The target is a ParB/Sulfiredoxin domain-containing protein. Its site comprises an acidic helix, neighboring strands with both charged and nonpolar side chains, and an adjoining loop.

Target sequence: MSITSAAVDLITLINGLKVPVGSLGMTRQSMPQIDDDKLDRFIDELAERQIDMSEETVNVSELRLMQAEINKHKIWALMRVLRSKKGLRPIIITRDDYVLDGSHRMVAKLNKGPRTKIKVIRINMNALALVRMINSDRHSFGVRYRSYSGKELDGEG

Starting nanobody (VHH) sequence: QVQLVESGGGVVQTGDSLMLSCTVSGHTSSIIAVGWFRQTPRKQREFVAAIRWSGGTTIYGNSVKGRFTVSRDNAKNMVYLRMNSLKPEDTAVYFCAVRSNGPGFFSSAYEYDYWGQGTQVTVSS

The predicted pose of the binder on its target:
Amino acid sequence: MSITSAAVDLITLINGLKVPVGSLGMTRQSMPQIDDDKLDRFIDELAERQIDMSEETVNVSELRLMQAEINKHKIWALMRVLRSKKGLRPIIITRDDYVLDGSHRMVAKLNKGPRTKIKVIRINMNALALVRMINSDRHSFGVRYRSYSGKELDGEG
Amino acid sequence: QVQLVESGGGVVQTGDSLMLSCTVSGHTSSIIAVGWFRQTPRKQREFVAAIRWSGGTTIYGNSVKGRFTVSRDNAKNMVYLRMNSLKPEDTAVYFCAVRSNGPGFFSSAYEYDYWGQGTQVTVSS
């Protein structure tokens, strides 16, 4: 089986993608998922609990990951399409700069340049406390979690 | 379709208060948020404040936080912007706008689908 020069170039490019260091080590199954039609409900629930939120522009290099693992091939694919309508959804971060929602989109933005700035929603609560609160009342927040089907979870964000 | 009409603009002195109103009519069942933006001739449109249609959560621009208050009267389908401690820098045409589509930033003008005609606020020194 031979690898073409173009395939070797793509593998090298993907392997050179930057991924932030120092995750919280959370598994994909433990990460709350906020569907597009549930984002407003999620925001309203935070407001009901008197948790402040702000809309801010941040240096993407300051952001950190909750999840232990990032799929570089998915990041490469996202970099090719993020100039489309799919890039409209806000990335949501915690008080301590961890990405709650939009990890692969954040890493894709990081790879556009070392000083890339992005607009985000910041929740004024530290990441671990926030996730524990959401997990204690999943229905009120309107979040879901990836099910385990007996297959390796497909590695998608 | 949603229609928006601003009112309450005028000329005031530095330190004065003024309240703007936005009457929202038409198909209001899909409204996510109402926002206030302002425009001067040489600057891009600036976010002032927004209020979620249900739930009532408010968000403010940094330049007005602590001085301006946005509120909603559900019975009248009206949104208000109370502007206190006005400064010459607050001089602008003020627009209300409606966001009726999917997830997005409250402070980003491009997320808003329907816009009023604007009302002028002028703050004299």
């Amino acid at each position: 089986m031979s690898i073409t020069s173009a395939a070797v170039d793509l593998i090298t490019l993907i392997n050179g993608l930057k991924v932030p260091v120092g995750s919280l080590g959370m598994t994909r199954q433990s990460m709350p998922q906020i569907d597009d039609d549930k984002l407003d409900r999620f925001i309203d629930e935070l407001a009901e609990r008197q948790i402040d939120m702000s809309e801010e522009t941040v240096n993407v290099s300051e952001l950190r990951l909750m999840q232990a693992e990032i799929n570089k091939h998915k990041i490469w694919a996202l970099m090719r399409v993020l100039r489309s309508k799919k890039g409209l959804r806000p990335i949501i971060i915690t008080r301590d700069d961890y990405v709650l929602d939009g990890s692969h989109r954040m890493v894709a933005k990081l790879n556009k340049g070392p000083r890339t700035k992005i607009k985000v929603i910041r929740i004024n609560m530290n990441a671990l406390a926030l996730v524990r609160m959401i997990n204690s009342d999943r229905h009120s927040f309107g979040v879901r979690y990836r099910s385990y089907s007996g297959k390796e979870l497909d590695g998608e964000g | 379709q949603v229609q928006l009409v601003e009112s309450g603009g005028g000329v005031v002195q530095t330190g004065d208060s003024l309240m703007l109103s936005c009457t929202v009519s038409g198909h209001t069942s899909s409204i996510i948020a109402v926002g206030w933006f302002r425009q001067t001739p040489r600057k891009q449109r600036e976010f002032v404040a927004a209020i979620r249609w249900s739930g009532g959560t408010t968000i403010y621009g940094n330049s007005v936080k602590g001085r301006f208050t946005v509120s909603r009267d559900n019975a009248k389908n009206m949104v208000y912007l109370r502007m206190n401690s006005l400064k010459p820098e607050d001089t602008a045409v003020y627009f209300c706008a409606v966001r009726s589509n999917g997830p997005g930033f409250f402070s980003s003008a491009y997320e808003y689908d329907y816009w009023g005609q604007g009302t002028q606020v002028t703050v004299s020194s």

Numbering is sequential along each chain and follows no antibody scheme. All structures and binding effects described here are computed predictions, not measurements. Each step makes substitutions in the baseline, the best binder so far.

Step 1 changes proline 103 to arginine and phenylalanine 105 to tyrosine in CDR3. Pro103 rests against target Asp36 and Leu39, and Phe105 sits among target Glu55, Pro90, Lys119, Val120 and Ile121. Predicted affinity falls, and the starting design stays. No reliable placement of the binder emerges, so contacts cannot explain the loss.

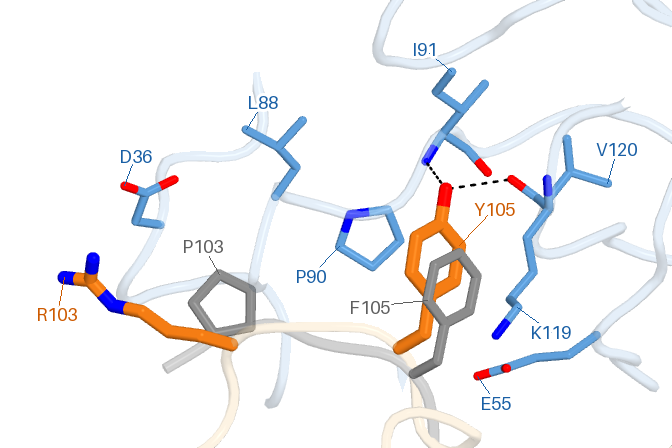
Proline 103 to arginine and phenylalanine 105 to tyrosine, with old side chains gray, new ones orange, and target residues including Asp36, Pro90 and Lys119 blue. The close-ups each come from a single predicted structure, whose polar contacts are dashed; the description keeps to bonds found in a majority of the models.

Step 2 changes glycine 56 to alanine and threonine 58 to lysine, at CDR2 positions without consistent target contact. The pair is predicted to stabilize the complex and is carried forward. The Ala56 backbone hydrogen-bonds to target Asp44, and binder Thr57 settles against target Ile43, while Lys58 stays free. Alanine may steady the loop by restricting its backbone, though neither substitution is tested alone.

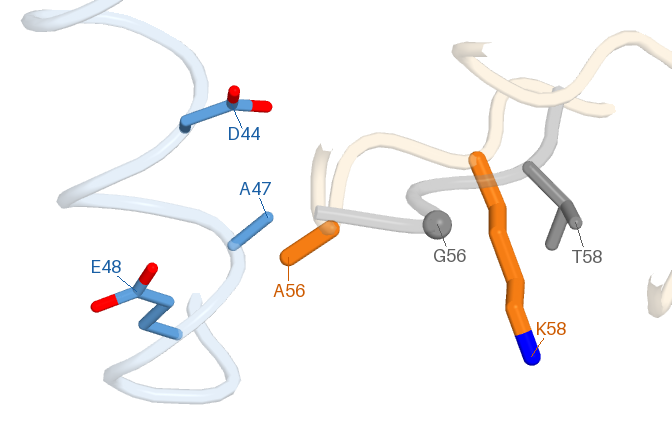
Glycine 56 to alanine and threonine 58 to lysine, with target Asp44, Ala47 and Glu48.

Step 3 changes serine 54 to glutamate in CDR2 and phenylalanine 106 to tyrosine in CDR3. Ser54 grazes target Asp44; Phe106 lies against target Glu55 and bonds to it through its backbone. Predicted affinity rises, giving a new baseline. Tyr106 keeps the backbone bond and adds a hydrogen bond to target Asp40, which also regains its initial salt bridge with binder Arg99. Glu54 finds no lasting partner, so the new hydroxyl is a plausible but unproven contributor.

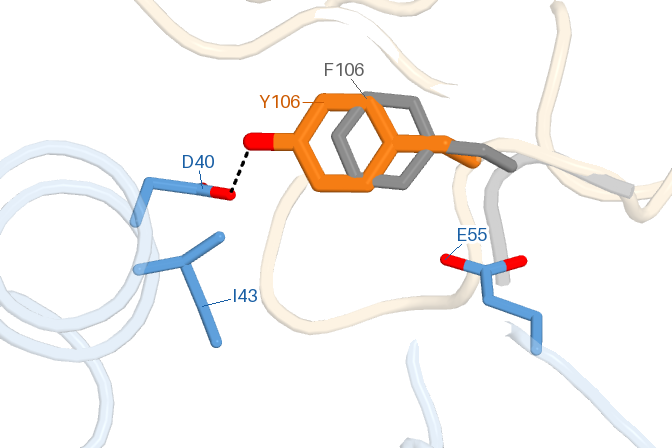
Phenylalanine 106 to tyrosine, with target Asp40, Ile43 and Glu55.

Step 4 changes proline 103 to glutamine and glutamate 111 to tyrosine in CDR3. Pro103 touches target Asp36, Leu39 and Arg89; Glu111 touches target Lys86 and bonds to the Gly87 backbone. The score is about level, and the baseline stands. Both new residues make little contact. The binder shifts, pairing its Tyr60 backbone with target Met53 and Glu55 but losing bonds to Asp40 and Asp44, so gains and losses may cancel.

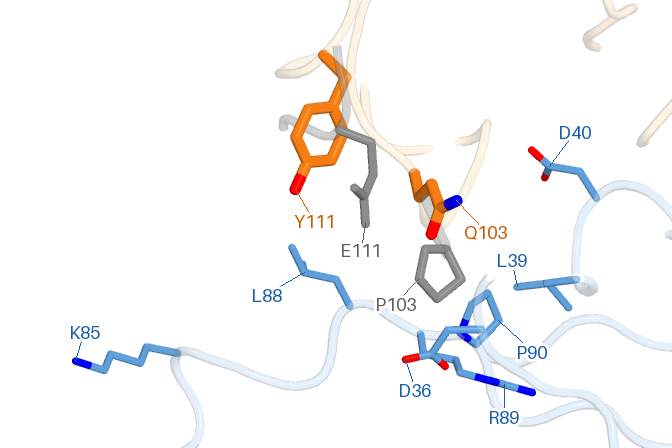
Proline 103 to glutamine and glutamate 111 to tyrosine, with target Asp36, Leu39, Asp40 and Arg89.

Step 5 changes phenylalanine 105 to aspartate and serine 107 to asparagine. Phe105 occupies the patch around target Pro90, and Ser107 hydrogen-bonds to target Glu55 and Lys119. Predicted affinity falls sharply, and both are dropped. No dependable structure results, but replacing a packed ring with an acid near target Glu55 is probably costly.

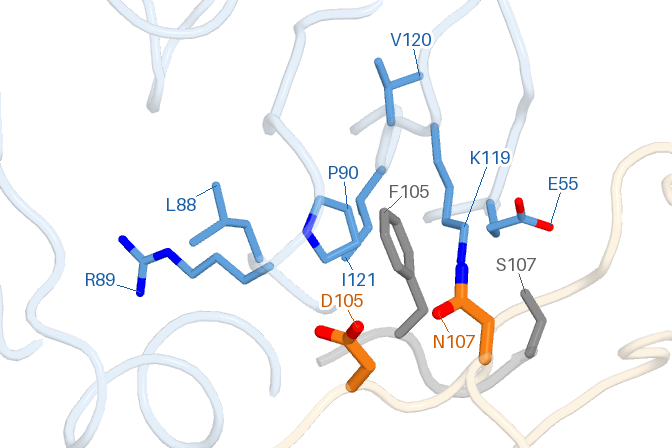
Phenylalanine 105 to aspartate and serine 107 to asparagine, with target Glu55, Pro90 and Lys119.

Step 6 changes glycine 102 to serine, proline 103 to arginine and phenylalanine 105 to tyrosine. Gly102 skims target Asp40, Pro103 meets target Asp36, Leu39 and Arg89, and Phe105 fills its patch. This design is superior by the score and becomes the baseline.

Ser102 hydrogen-bonds to target Asp40, while Arg103 has no regular partner. Tyr105 preserves the ring packing and adds hydrogen bonds to the target backbone at Ile91 and Lys119. As the binder shifts, its Arg52 trades target Asp44 for Asp40, which loses its bonds to binder Arg99 and Tyr106. Binder Ile59 and Tyr60 also engage the target strand at Ser54 and Met53. Two of these substitutions fare poorly in step 1, so Ser102, the intervening changes, or both probably make the difference.

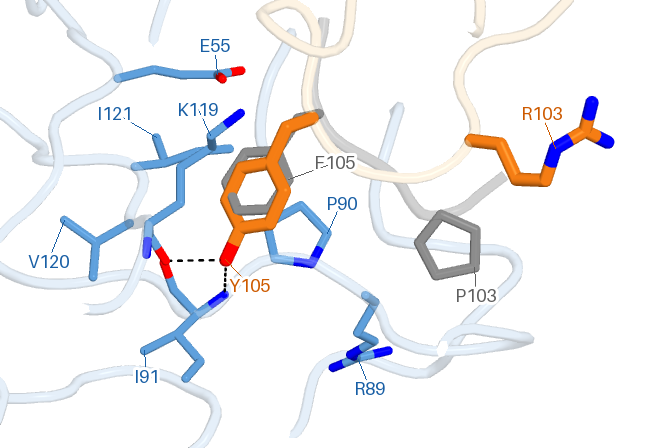
Proline 103 to arginine and phenylalanine 105 to tyrosine, with target Pro90, Ile91 and Lys119.

Step 7 changes alanine 56 to lysine and threonine 57 to histidine. Both old residues hydrogen-bond to target Asp44, and together they cover target Ile43, Ala47 and Glu48. The pair is predicted to destabilize the complex and is set aside. Lys56 forms a salt bridge with target Glu48, and His57 touches target Ile43 and Met53, but binder Tyr60 loses its backbone pairing. Added salt bridges apparently do not make up for the disturbed strand.

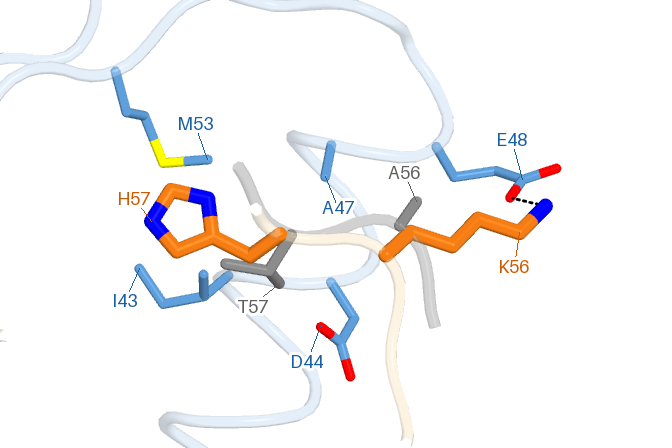
Alanine 56 to lysine and threonine 57 to histidine, with target Ile43, Asp44, Glu48 and Met53.

Step 8 changes serine 102 to aspartate and tyrosine 105 to phenylalanine. Ser102 bonds to target Asp40, and Tyr105 to the target backbone at Ile91 and Lys119. The result is inferior by the score and is not kept. Asp102 puts a negative charge beside target Asp40, and Phe105 retains the packing without the hydrogen bonds. Repulsion, the missing hydroxyl, or both could be responsible.

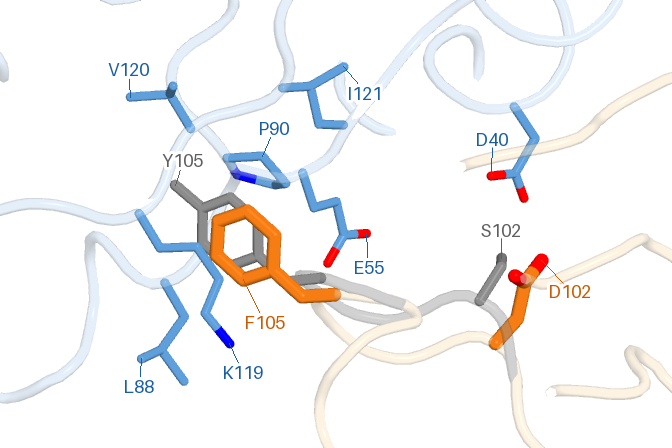
Serine 102 to aspartate and tyrosine 105 to phenylalanine, with target Asp40, Pro90 and Lys119.

Step 9 changes arginine 52 to serine in CDR2 and tyrosine 110 to glutamate in CDR3. Arg52 forms a salt bridge with target Asp40; Tyr110 has no persistent contact. A large fall in predicted affinity leaves the baseline in place. Ser52 hydrogen-bonds to target Asp44, Glu110 brushes target Lys86, and the shifted binder loses its Ala56 backbone bond. Removing a positive charge facing the acidic helix is a likely cause.

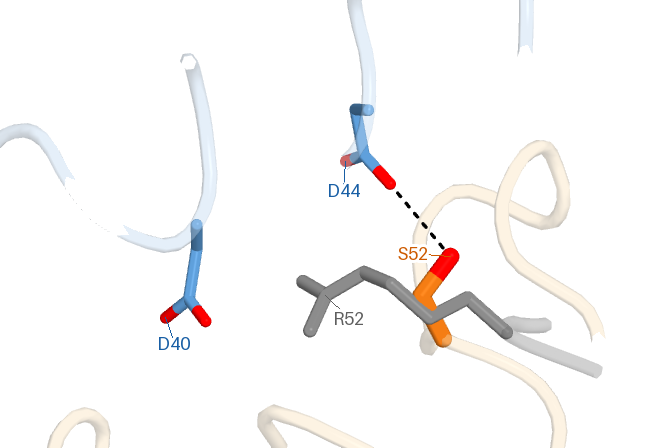
Arginine 52 to serine, with target Asp40 and Asp44.

Step 10 changes glycine 104 to aspartate and tyrosine 105 to phenylalanine. Gly104 lightly contacts target Leu88 and Pro90, beside the bonds from Tyr105 to the target backbone. Predicted affinity falls, so neither is retained. Asp104 gains no firm contact, and Phe105 lacks those bonds. As in step 8, binder Asn62 loses its backbone bond to target Glu55. The repetition suggests that the hydroxyl matters, without isolating it.

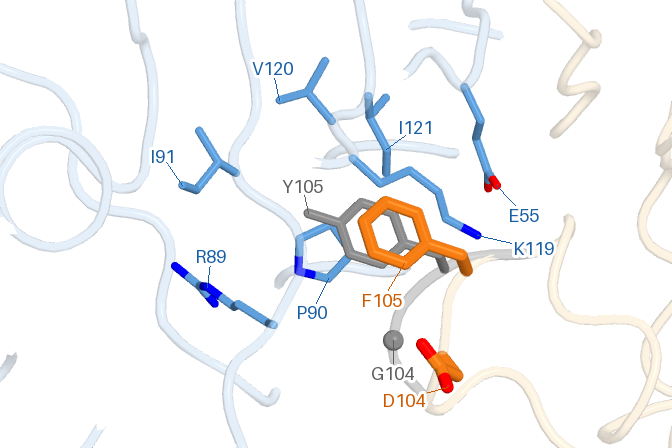
Glycine 104 to aspartate and tyrosine 105 to phenylalanine, with target Pro90, Ile91 and Lys119.

Step 11 changes arginine 52 to lysine and tyrosine 105 to tryptophan, replacing the partners of target Asp40 and of the Ile91 and Lys119 backbones. By the score this variant is inferior, and the baseline holds. Lys52 only just reaches target Asp40 and Asp44, Trp105 packs without the hydrogen bonds, and binder Ser102 releases target Asp40. Conserving charge and aromatic character seems insufficient when reach and bonding geometry change.

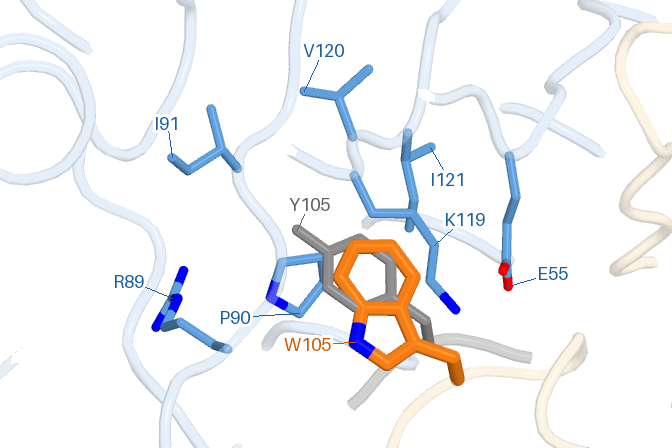
Tyrosine 105 to tryptophan, with target Pro90, Ile91, Lys119 and Ile121.

Step 12 changes arginine 52 to serine and lysine 58 to proline. Arg52 pairs with target Asp40, while Lys58 has marginal contact with target Ala47 and Met53. The substitutions are predicted to destabilize the complex greatly and are discarded. The binding arrangement is uncertain; proline may distort CDR2, compounding the loss of the salt bridge.

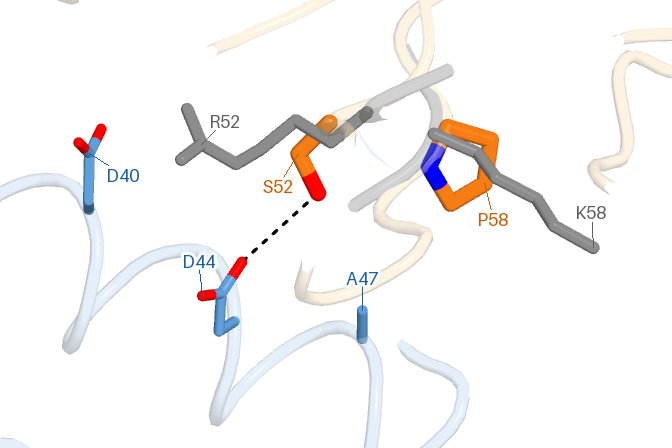
Arginine 52 to serine and lysine 58 to proline, with target Asp40, Asp44 and Ala47.

Step 13 changes arginine 52 to tyrosine and, in CDR3, serine 108 to glycine. Arg52 holds target Asp40, and Ser108 grazes target Lys119. Predicted affinity falls steeply, and the baseline remains. Tyr52 bonds to target Asp44 and leans on Ala47, but the binder moves and its Ala56 loses hold of the helix. A neutral ring cannot replace the salt bridge and may also displace the loop.

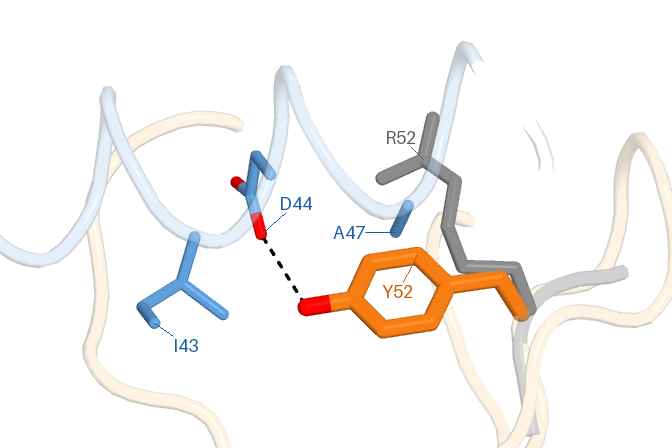
Arginine 52 to tyrosine, with the old binder overlaid on the new pose, beside target Ile43, Asp44 and Ala47.

Step 14 changes glycine 104 to methionine, tyrosine 106 to histidine and serine 107 to valine. Gly104 skims target Leu88 and Pro90, the other two hydrogen-bond to target Glu55, and Ser107 also bonds to target Lys119. The design is far inferior by the score and is dropped. Met104 lies against target Leu88 and Arg89, but His106 disengages and Val107 touches target Glu55 without bonding. Losing this polar network may explain why the binder shifts and its Ala56 contacts break.

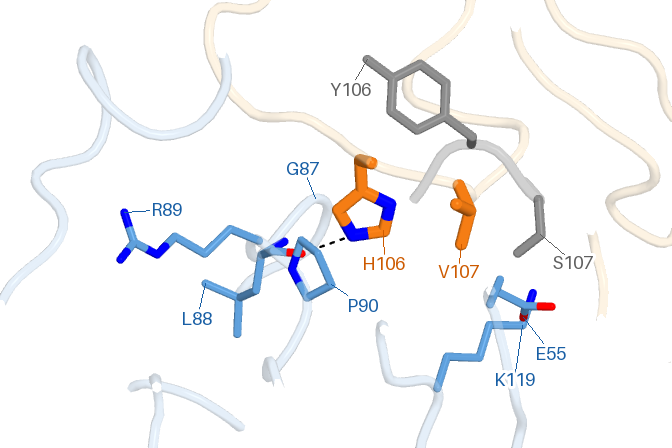
Tyrosine 106 to histidine and serine 107 to valine, with target Glu55, Pro90 and Lys119.

Step 15 changes arginine 52 to serine, arginine 103 to serine and tyrosine 110 to glutamate. Only Arg52 has a steady partner, target Asp40. Predicted affinity falls greatly, and none is carried forward. No trustworthy complex emerges, but losing two positive charges and adding a negative one probably suits this acidic site poorly.

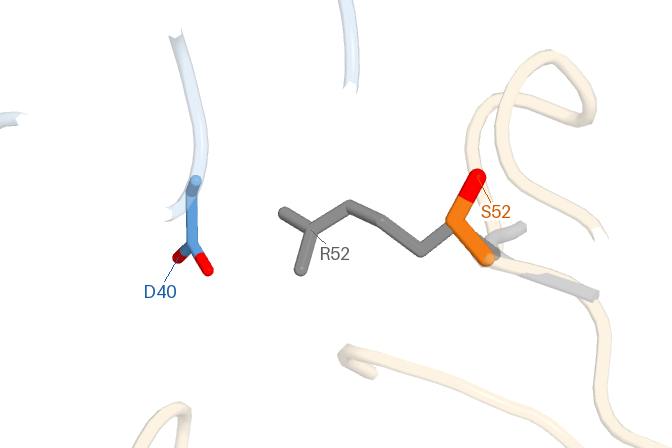
Arginine 52 to serine, with target Asp40.

The best design overall comes from step 6 and is far superior to the start by the score. It combines the substitutions of steps 2, 3 and 6: Glu54, Ala56, Lys58, Ser102, Arg103, Tyr105 and Tyr106.

Final sequence: QVQLVESGGGVVQTGDSLMLSCTVSGHTSSIIAVGWFRQTPRKQREFVAAIRWEGATKIYGNSVKGRFTVSRDNAKNMVYLRMNSLKPEDTAVYFCAVRSNSRGYYSSAYEYDYWGQGTQVTVSS

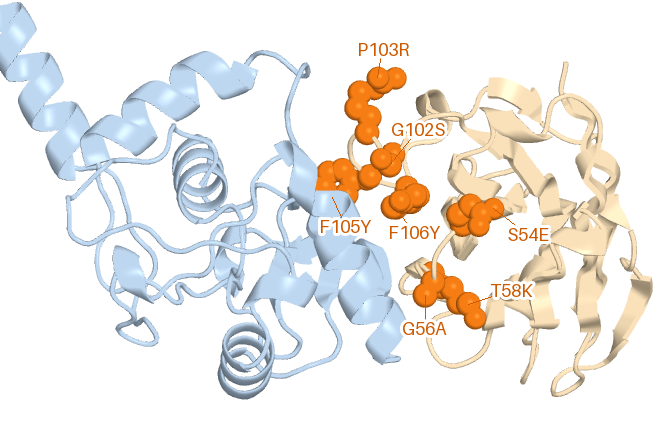
The whole final complex, with the target pale blue, the binder pale orange, and side chains that differ from the start as orange spheres.

The predictions favor a binder that holds the acidic helix and the strands together, although every substitution is tested in combination, so individual preferences remain inferences. At the helix, they favor arginine at binder position 52 and a small, neutral hydrogen-bond donor at 102, both facing target Asp40. Compact residues at 56 and 57 bond to target Asp44 and fit against the helix surface.

Along the strands, binder Ile59 covers target Met53 to Glu55, framework Tyr60 and Asn62 pair with the target backbone, and framework Lys65 forms a salt bridge with target Glu56. In CDR3, the predictions favor tyrosine at 105, which combines ring packing with hydrogen bonds to the target backbone. They also favor keeping the backbone bond from position 106 to target Glu55, and a small hydroxyl side chain at 107 for target Glu55 and Lys119.

The predictions disfavor designs that replace binder Arg52, put acids at 102, 104 or 105, enlarge 56 and 57, or remove the hydroxyl at 105 or 107. New contacts tend not to raise predicted affinity when they cost existing backbone hydrogen bonds.